# Reading a Nanobody Interface on Dynein Light Chain

## The surface being covered

The binder covers a patch of the target built from two neighboring helices, the end of a strand and the loops beside them. The helices offer acidic side chains with small greasy ones between them. The strand and its following loop offer exposed backbone and a few hydrophobic side chains.

The target is a dynein light chain from the alga *Guillardia theta*, a small protein of the family that serves the dynein motor. The binder is a nanobody, a single antibody domain that reaches its target mainly through three loops, CDR1, CDR2 and CDR3. Residues are numbered sequentially along each chain as shown.

Target sequence: MNYPLVRVRGEQRACYGSDLSAYKHTDMKEEMRAEAVEVIVSSVEKFQNKYDLAAKVVKETMDKKFAPNWHCIIGQGFGFEVMCERNSLLYMFLNGNLAILLFKF

Starting binder sequence: QVQLVESGGGLVQAGGSLRLSCGASGTSGKIELMGWYRQASGKQRELVASIGSSGRTNYADSVKGRFTISRDNAKNTVYLQMNSLKPEDTAVYYCKAYETIDLIVPSYWGQGTQVTVSS

Co-folded model of the target and the binder:
């Protein structure tokens, strides 16, 4: 039986080089993670620098596939602390400097 | 490091067809998305078509119905079948790929292949 909420904190700092391994994080199970990553990459590529539209599509796709309420944040450097459902958080990096935070709450 | 090699470009008459191929090598992770961009002389590079590892596709409006993107996941190879070619399709076509290495997703470009459509 899973606890419904967990606290997750993170940030993207300016990195000299490519050491983003300390910041990336997910507790999603593999099938959800694979779907989320594909949706994120496809949406960001489709909308390119229109990150609000990409985030909207990611959120809507995840709401439809895995039930509401998803939240998606896309940006080039931010800190975060959120409460989210267990097994719902994904924090990934695209093209080295674009961070994507996706979670359900 | 991922290397992308395009092939299949060339000269073709209007109404004709070409098939572009792009193979990815040197991968460390999953190739999440592959696609084709094109750049005509004096214009900005634009997305033509892309395809995800699950087969999800996107097309530019200008090529929808004429071009088909497909993918062989086992070979990490993407294909662009271009039918009913028009002179305005003349451009350098670039392959692009996104590779996922544990939540880190860099992208890579090929060197491009010329497509010229004569009237």
């Amino acid at each position: 039986m899973n606890y419904p909420l967990v606290r997750v904190r993170g940030e993207q700092r300016a990195c000299y080089g490519s050491d983003l391994s300390a910041y990336k994080h997910t507790d999603m199970k593999e099938e959800m993670r694979a779907e989320a990553v594909e949706v994120i990459v496809s949406s960001v590529e489709k909308f390119q620098n229109k990150y609000d539209l990409a985030a909207k599509v990611v959120k809507e796709t995840m709401d439809k596939k895995f039930a509401p309420n998803w939240h998606c944040i896309i940006g080039q450097g931010f800190g975060f602390e959120v409460m989210c459902e267990r097994n719902s958080l994904l924090y990934m990096f695209l093209n080295g400097n674009l961070a994507i935070l996706l979670f359900k709450f | 490091q991922v290397q992308l090699v395009e092939s299949g470009g060339g000269l073709v008459q209007a109404g004709g067809s070409l098939r572009l191929s792009c193979g990815a090598s040197g991968t460390s992770g999953k190739i999440e998305l592959m696609g084709w961009y094109r750049q005509a002389s004096g214009k900005q590079r634009e997305l033509v078509a892309s395809i995800g590892s699950s087969g999800r596709t996107n097309y530019a409006d200008s090529v929808k119905g004429r071009f088909t993107i497909s993918r062989d996941n086992a070979k990490n190879t993407v294909y662009l079948q271009m039918n009913s070619l028009k002179p305005e399709d003349t451009a350098v076509y670039y392959c692009k790929a996104y590779e996922t290495i544990d939540l880190i997703v860099p992208s890579y470009w090929g060197q491009g292949t010329q497509v010229t459509v004569s009237s």

All the structures and binding outcomes in these notes are computed, not measured, and only experiments could confirm them.

In the starting model, the binder's CDR3 does much of the work. L103 sits in a pocket formed by target residues K24, H25, T26, R33, L90 and M92. L103 and V105 also form backbone-to-backbone H-bonds with the target: L103 with F93, V105 with F93 and N95. Binder D102 makes a salt bridge with target K24, and binder S107 H-bonds to target N95.

CDR1 and CDR2 lie over the helix carrying target V37, E38, V41 and E45. Binder L33 rests against V41, S42 and E45, while binder Y37 and S50 H-bond to E45. Binder S54 H-bonds to E38 through both its backbone and its side chain. Binder E32 also sits beside E38, so two negative charges are close together.

Each step below changes the parent sequence, meaning the best design so far, and is compared with it.

## Step 1: N58K

If this binder is edited by N58K, it is predicted to bind the target less strongly. The parent sequence stays as it was.

Position 58 is at the edge of CDR2. In the parent sequence, N58 rests against target K46. After the mutation, K58 keeps only slight contact with target S42, S43 and K46. Elsewhere, binder R56 gains a salt bridge with target E35 but also comes near target K65, another positive charge. E32 loses its contact with V41, and S54 loses its backbone H-bond to E38.

A likely reason is charge: lysine brings a positive group to a spot where the target already has one, K46.

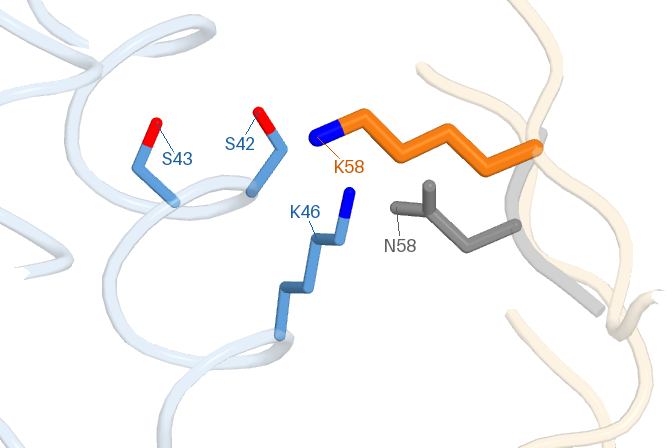
Close-up of N58K with target residues S42, S43 and K46; the old side chain is gray, the new one orange and the target's residues blue. Here and below, any dashes link polar atoms that lie close in one sampled model; the discussion ignores those that don't recur across predictions.

## Step 2: E32V

Quick pass on E32V: it seems to help binding, according to the prediction. The mutation is carried forward, and V32 is now part of the parent sequence.

Position 32 is in CDR1, facing the target helix. E32 touches V37, E38 and V41 and H-bonds to the backbone of E38, but its own negative charge sits close to that of E38. V32 gives up the H-bond and keeps contact with E38 and V41. Nearby in CDR2, S53 gains H-bonds to E38 through both backbone and side chain, and R56 gains a salt bridge with E35.

The gain probably reflects the removal of a negative charge from an acidic neighborhood, with a small hydrophobic side chain left near V41.

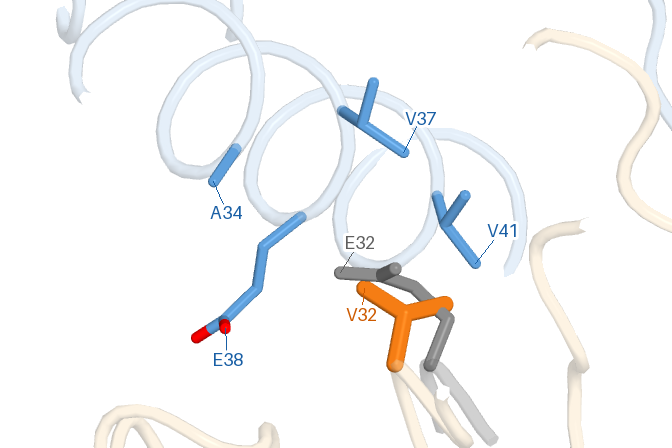
Close-up of E32V with target residues A34, V37, E38 and V41.

## Step 3: S54Y + L103I

Against the parent sequence, S54Y + L103I likely loses on binding, and the predicted loss is large. Neither mutation is kept.

S54, in CDR2, H-bonds to target E38 through backbone and side chain. Y54 loses both bonds and leans on E35 instead. L103, in CDR3, fills the pocket lined by K24, H25, T26, R33, L90 and M92. I103 keeps its backbone pairing with F93 and still touches H25, T26 and M92, but it no longer reaches K24, R33 or L90. Binder K96 and Y98 gain polar contacts with E45, while V32, L33 and Y37 each lose a packing contact on the helix.

The lost H-bonds and the poorer filling of the pocket could both contribute. Because the two mutations come together, the loss can't be assigned to either one.

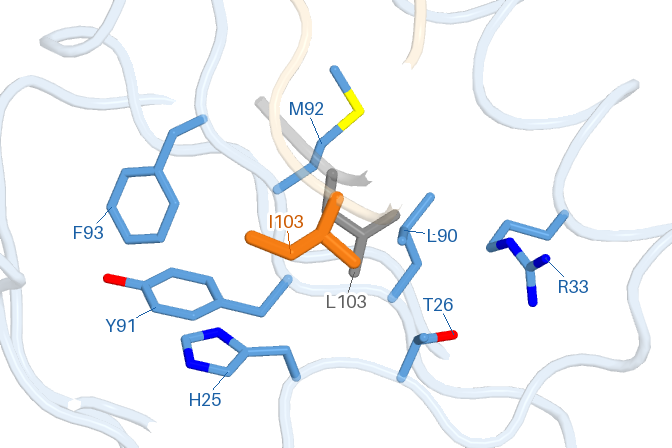
Close-up of L103I with target residues H25, T26, R33, L90, Y91, M92 and F93.

## Step 4: V32M

If you make V32M in this binder, predicted binding to the target goes down, and by a large amount. V32 stays in the parent sequence.

This is the same CDR1 position as in step 2. V32 touches E38 and V41. M32 touches both and adds V37, so locally it makes more contact. The losses are next door, around target E45: L33 and L47 no longer rest against it, and S50 no longer H-bonds to it.

Methionine is longer than valine, and the extra length may disturb how the neighboring residues settle on the helix. More contact at one position doesn't guarantee a better interface.

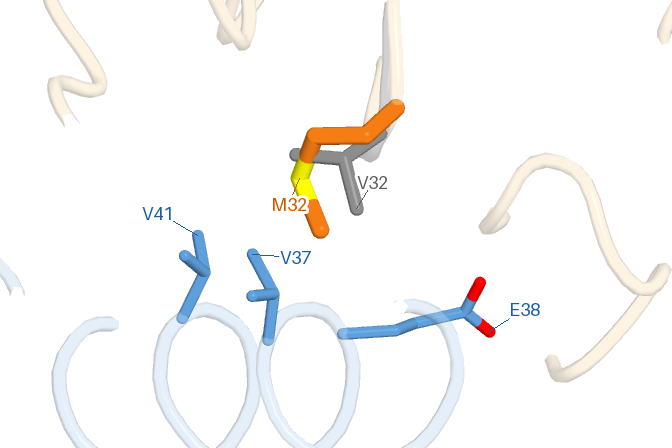
Close-up of V32M with target residues V37, E38 and V41.

## Step 5: G52S + S54Y

The G52S + S54Y variant binds the target worse, probably, in the model's estimate. The parent sequence is unchanged.

Both positions are in CDR2, above target E38. G52 has only marginal contact with E38, whereas S52 rests against it and forms an H-bond. S54 starts with backbone and side-chain H-bonds to E38, and Y54 replaces them with packing alone. S53 also loses both of its H-bonds to E38, and L33 loses contact with S42.

One new H-bond seems not to make up for several lost ones around the same acidic residue. The pair was tested together, so the share of each mutation is unknown.

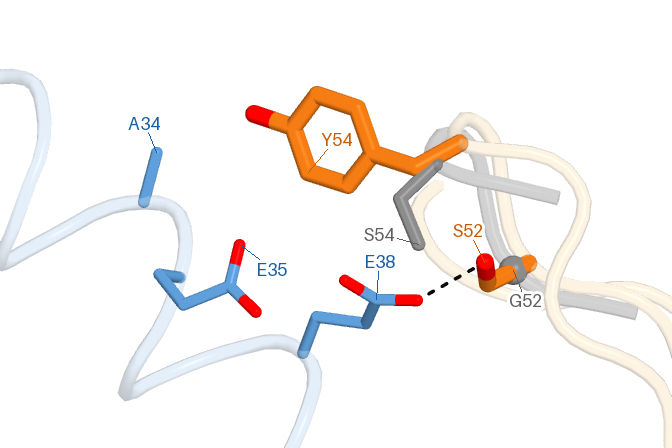
Close-up of S54Y and G52S with target residues A34, E35 and E38.

## Step 6: V32Y

The verdict on V32Y is reduced binding, with a large predicted drop. V32 is retained again.

V32 sits against E38 and V41. Y32 shifts its contacts toward A34, V37 and E38 and loses V41. Binder K96 gains a salt bridge with E45 and Y98 an H-bond to it, but S50 loses its H-bond to E45 and R56 loses a salt bridge with E38.

Size is again the likely problem. Tyrosine, like methionine, is much bulkier than valine, and both cost heavily here in the predictions.

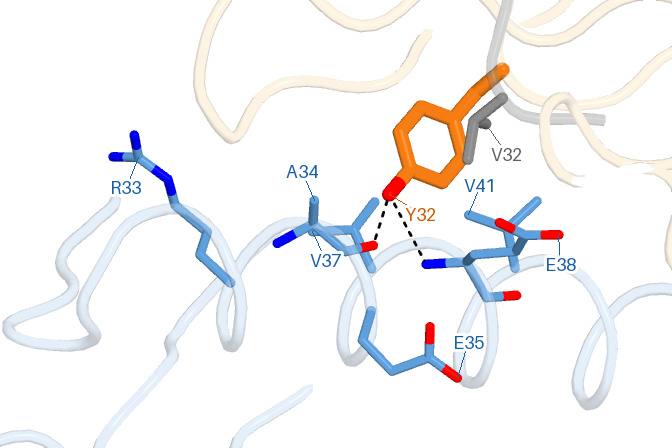
Close-up of V32Y with target residues R33, A34, E35, V37, E38 and V41.

## Step 7: V105A

If this binder is edited by V105A, it is predicted to bind the target just as strongly. A tie changes nothing, so V105 remains.

V105 is in CDR3, alongside the target strand. Its side chain touches M92 and L94, and its backbone H-bonds with the backbone of F93 and N95. A105 keeps both backbone bonds and the contact with L94 but loses M92. Around E45 the contacts rearrange: K96 and Y98 gain polar ones, while L47 and S50 lose theirs.

The retained backbone pairing may explain why trimming the side chain costs so little.

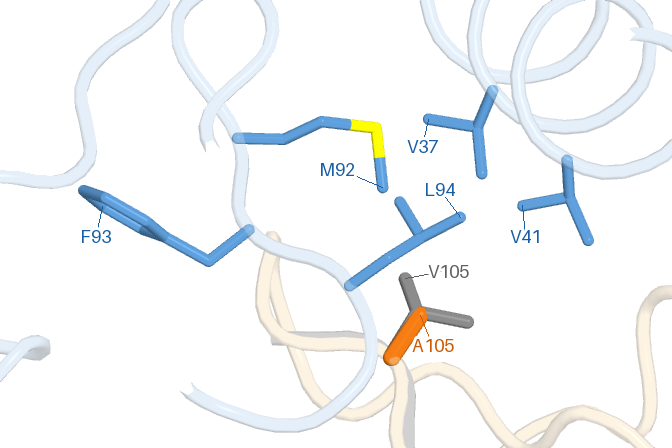
Close-up of V105A with target residues V37, V41, M92, F93 and L94.

## Step 8: R56S

Quick pass on R56S: it seems binding-neutral in the prediction. R56 stays in the parent sequence.

R56 is in CDR2 and makes salt bridges with target E35 and E38. S56 is short and uncharged, and it has only marginal contact with E38. Both salt bridges disappear, yet the predicted outcome hardly moves.

Such charge pairs, if they are exposed to water, often contribute little, because the charges must give up water to meet. That may be the case here.

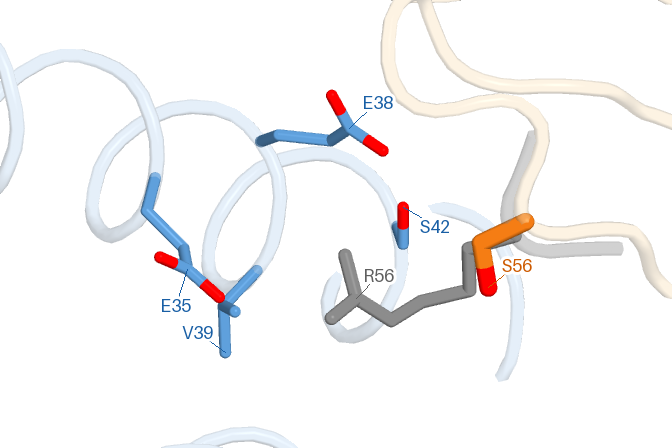
Close-up of R56S with target residues E35, E38, V39 and S42.

## Step 9: P106N

Against the parent sequence, P106N likely wins on binding, by the computed ranking. N106 is carried forward.

Position 106 is in CDR3, between V105 and S107, both of which bond to the target. P106 has slight contact with target N95, and N106 has slight contact with N95 and G96. The other listed change is that V105 now also touches V41 on the helix.

These contacts are too small to explain the gain with confidence. Asparagine is polar and less rigid than proline, which may suit this loop.

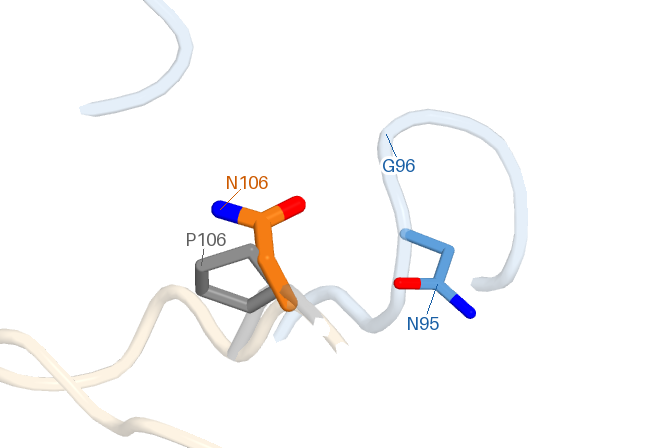
Close-up of P106N with target residues N95 and G96.

## Step 10: S53F

If you make S53F in this binder, predicted binding to the target stays put. S53 is kept for now.

S53, in CDR2, H-bonds to target E38 through both backbone and side chain. F53 can't make the side-chain bond, but its backbone bond to E38 remains. No other contact changes are listed.

The surviving backbone bond may be the part that matters, which would make the side chain largely interchangeable.

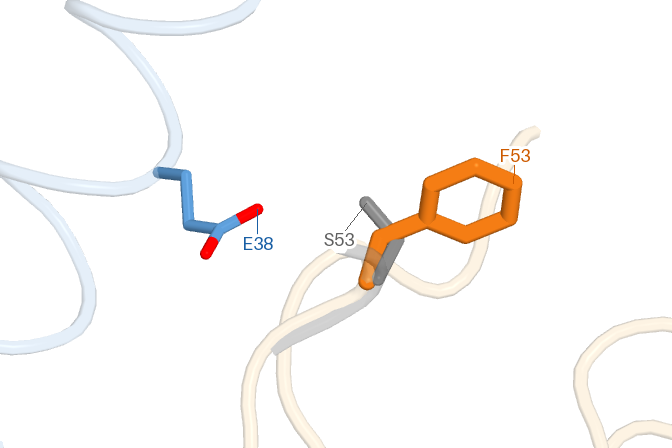
Close-up of S53F with target residue E38.

## Step 11: S53F + T100D

The S53F + T100D variant binds the target better, probably, on the computed evidence. Both mutations enter the parent sequence.

F53 behaves as in step 10, keeping the backbone H-bond to E38 and losing the side-chain one. The new element is position 100 in CDR3. T100 has slight contact with target V37, whereas D100 rests against V37 and forms a salt bridge with target R33. Binder I104 also gains contact with S21.

Since S53F alone ties against the same parent sequence, the improvement probably depends on T100D, whose negative charge meets a positive one. T100D isn't tested alone, so a joint effect remains possible.

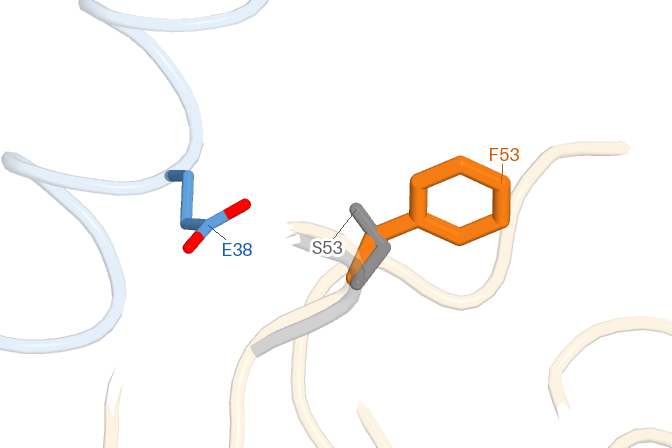
Close-up of S53F with target residue E38.

## Step 12: Y98L

The verdict on Y98L is unchanged binding, as far as the prediction can tell. Y98 stays.

Y98 is in CDR3 and touches target V41, E45 and L94. L98 keeps V41 and E45 but loses L94. Several neighbors shift: K96 gains a salt bridge with E45 and D102 gains one with R33, while Y37, L47 and S50 lose contacts with E45.

Leucine is hydrophobic and fairly large, so it may replace enough of the tyrosine's contact. An aromatic ring doesn't appear essential here.

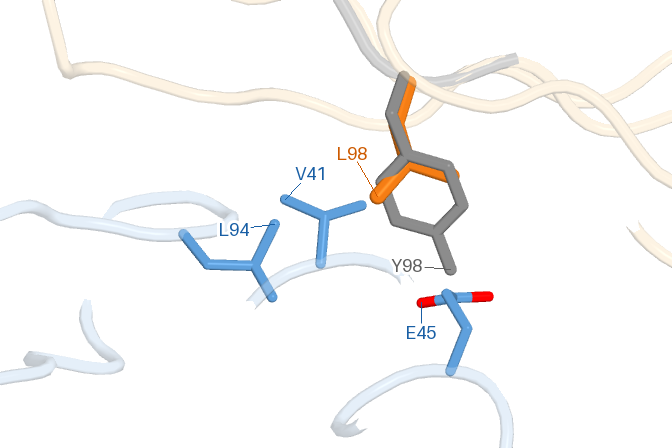
Close-up of Y98L with target residues V41, E45 and L94.

## Step 13: D100K + V105A

If this binder is edited by D100K + V105A, it is predicted to bind the target less strongly. Neither mutation is kept.

D100 forms the salt bridge with target R33 and touches V37. K100 still touches V37, but the salt bridge is gone. V105 touches V41, M92 and L94, while A105 keeps only its backbone bonds with F93 and N95. L103 also loses contact with R33.

Lysine puts a positive charge near the positive R33, a plausible source of the loss. V105A alone ties in step 7, but in an earlier parent sequence, so its share here remains open.

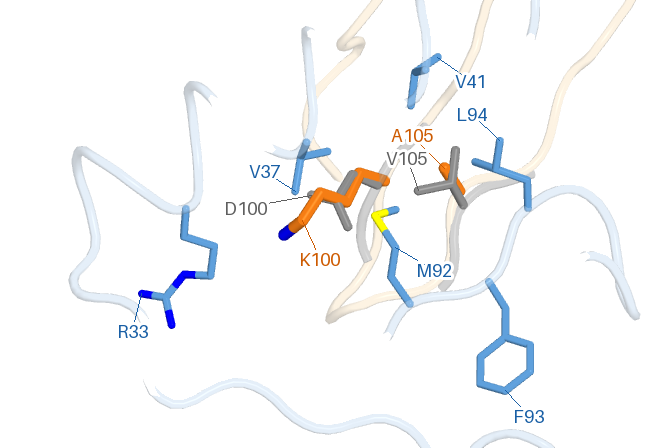
Close-up of V105A and D100K with target residues R33, V37, V41, M92, F93 and L94.

## Step 14: L33F + D100A

Quick pass on L33F + D100A: it seems to hurt binding, the model suggests. The parent sequence keeps L33 and D100.

L33 is in CDR1 and touches target V41, S42 and E45. F33 touches the same three residues. A100 loses the salt bridge with R33 and nearly all contact with V37. Next to position 33, V32 loses its contacts with E38 and V41, and L47 loses E45.

The missing charge pair with R33 is a reasonable suspect. The larger ring at position 33 may also disturb V32, and the two effects can't be separated here.

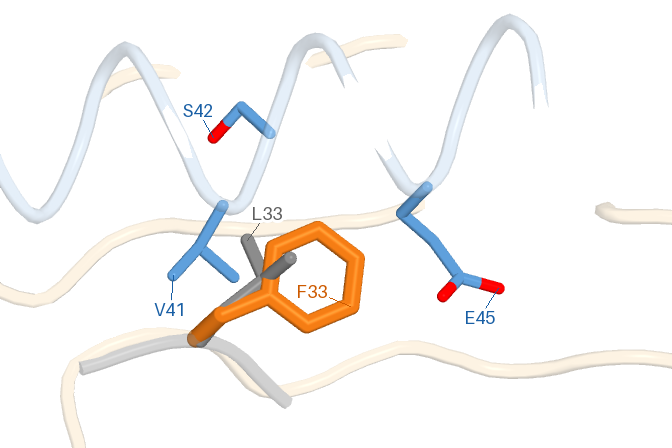
Close-up of L33F with target residues V41, S42 and E45.

## Step 15: R56H

Against the parent sequence, R56H likely ties on predicted binding. R56 stays.

R56 again starts with salt bridges to target E35 and E38. H56 makes neither and keeps only slight contact with E38. The result matches step 8, where serine replaces the same arginine.

Two quite different side chains give the same tie, which suggests that the arginine's charge pairs add little to predicted binding.

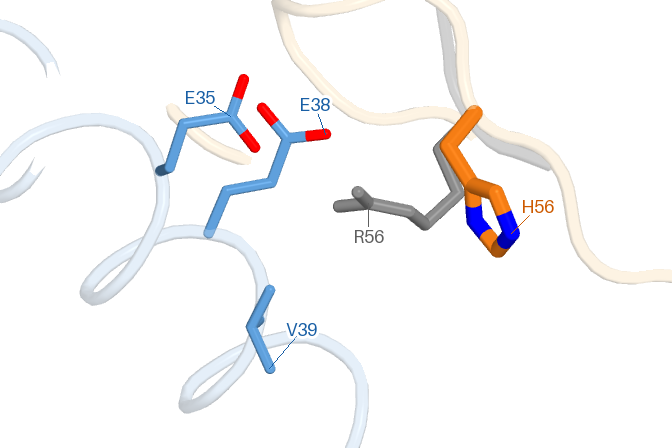
Close-up of R56H with target residues E35, E38 and V39.

## Step 16: F53K

If you make F53K in this binder, binding to the target is expected to stay put. F53 remains in the parent sequence.

F53 has a backbone H-bond to target E38, and K53 has the same bond. The lysine forms no listed salt bridge with E38, despite its positive charge. V32 and V105 each lose contact with V41.

Serine, phenylalanine and lysine now look equivalent at this position. That fits the idea that the backbone bond matters more than the side chain.

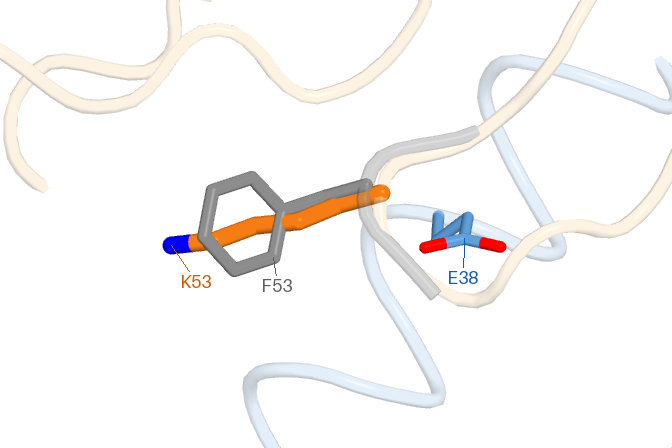
Close-up of F53K with target residue E38.

## Step 17: V32T

The V32T variant binds the target about equally, probably, in the computed comparison. V32 is kept.

In the current parent sequence, V32 touches V37, E38 and V41. T32 keeps only V41, and V105 loses its own contact with V41. Even so, no clear penalty is predicted.

Threonine is close to valine in size but more polar. This suggests that position 32 cares more about a compact, uncharged side chain than about a strictly greasy one.

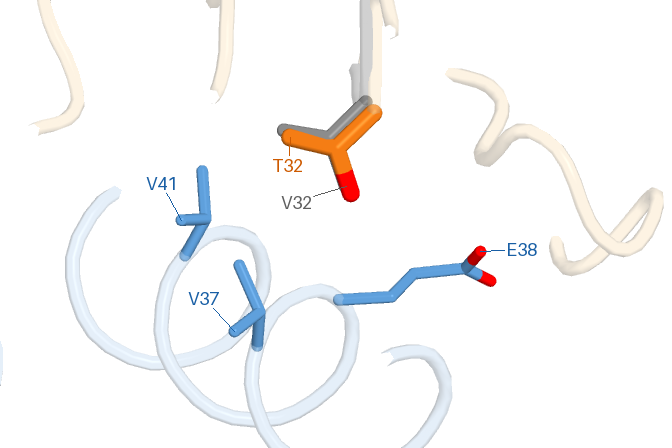
Close-up of V32T with target residues V37, E38 and V41.

## Step 18: K30R

The verdict on K30R is unchanged binding, again as a prediction. K30 stays.

Position 30 is in CDR1, at the margin of the interface. K30 has slight contact with target A34, and so does R30. Nothing else is listed as changing.

Both side chains are long and positively charged, so a tie is easy to accept where contact is this light.

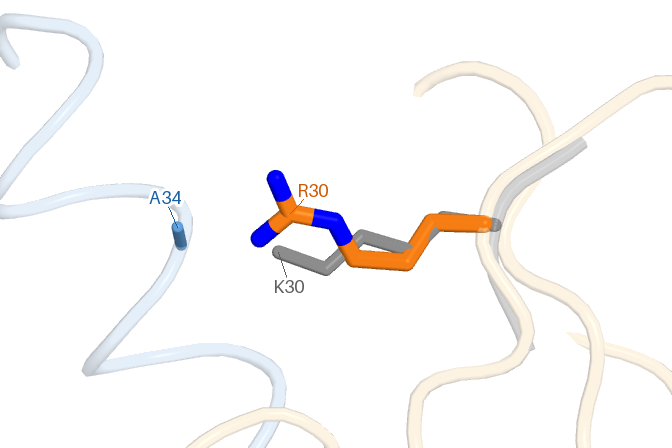
Close-up of K30R with target residue A34.

## Step 19: Y98I

If this binder is edited by Y98I, it is predicted to bind the target far less strongly. Y98 stays in the parent sequence.

Like L98 in step 12, I98 keeps contact with target V41 and E45 and loses L94. K96 again gains a salt bridge with E45, and Y37 and L47 again lose contact with it. Here V32 also loses V41, and R56 comes close to the positive K65.

The contacts are too similar to those of Y98L to explain such a different outcome. Isoleucine is branched closer to the backbone than leucine, which may fit less well, but that is only a guess.

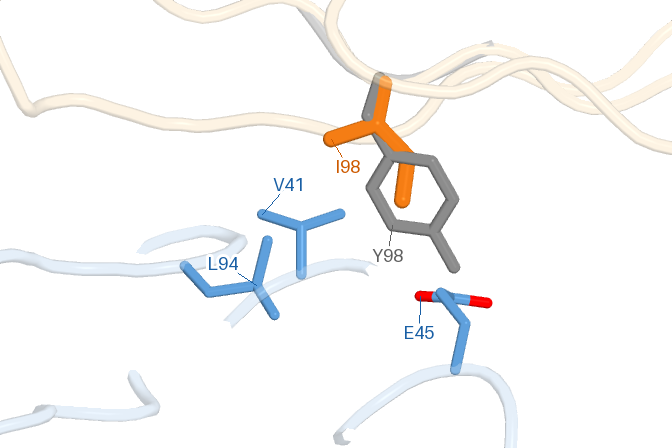
Close-up of Y98I with target residues V41, E45 and L94.

## The design that comes out on top

The overall best design is the parent sequence left after step 11. It carries E32V, P106N, S53F and T100D, and its predicted improvement over the start is large.

Final binder sequence: QVQLVESGGGLVQAGGSLRLSCGASGTSGKIVLMGWYRQASGKQRELVASIGFSGRTNYADSVKGRFTISRDNAKNTVYLQMNSLKPEDTAVYYCKAYEDIDLIVNSYWGQGTQVTVSS

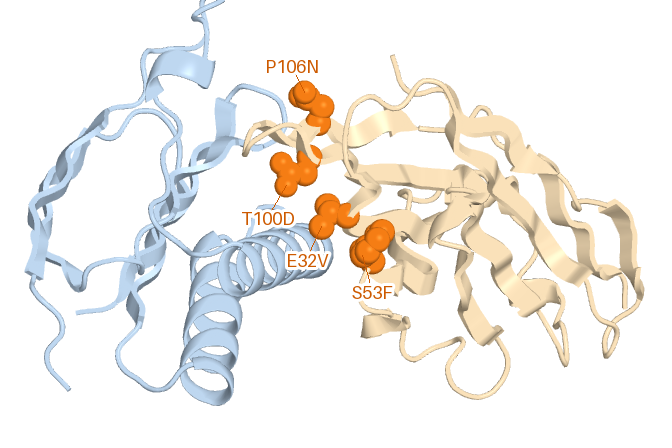
The whole final complex, with the target pale blue, the binder pale orange and the side chains that differ from the start shown as orange spheres.

## What this target wants from a binder

The predictions favor a binder that joins two surfaces: the target helix around V37, E38, V41 and E45, and the strand end at M92 to N95. In the final model, CDR3 holds the strand end. L103 and V105 pair with its backbone, L103 fills the neighboring pocket, and S107 H-bonds to N95. Keeping leucine at 103 is sensible, though its only replacement, isoleucine, was tested alongside S54Y. Position 105 tolerates alanine in one setting, so its backbone may count for more than its side chain.

Position 32 gives the clearest lesson. It favors a small, uncharged side chain: valine improves on glutamate and threonine ties with valine, while methionine and tyrosine are much worse. Position 100 appears to want a negative charge facing target R33. The variants lacking it lose, although each carries a second mutation.

Near E38, the predictions favor keeping serine at 54, since both variants with tyrosine there lose, each with a partner mutation. Position 53 accepts serine, phenylalanine or lysine as long as its backbone bond to E38 survives. Position 56 can lose its charge pairs without a predicted cost, and position 30 accepts either lysine or arginine.

Around V41 and E45, position 98 takes tyrosine or leucine but not isoleucine. Leucine at 33 remains the safer choice, though phenylalanine there was never tested alone. Asparagine is favored over proline at 106, for reasons the contacts leave unclear.

The main things to avoid are bulk at position 32, a negative charge placed beside E38, and a positive charge placed near K46 or R33.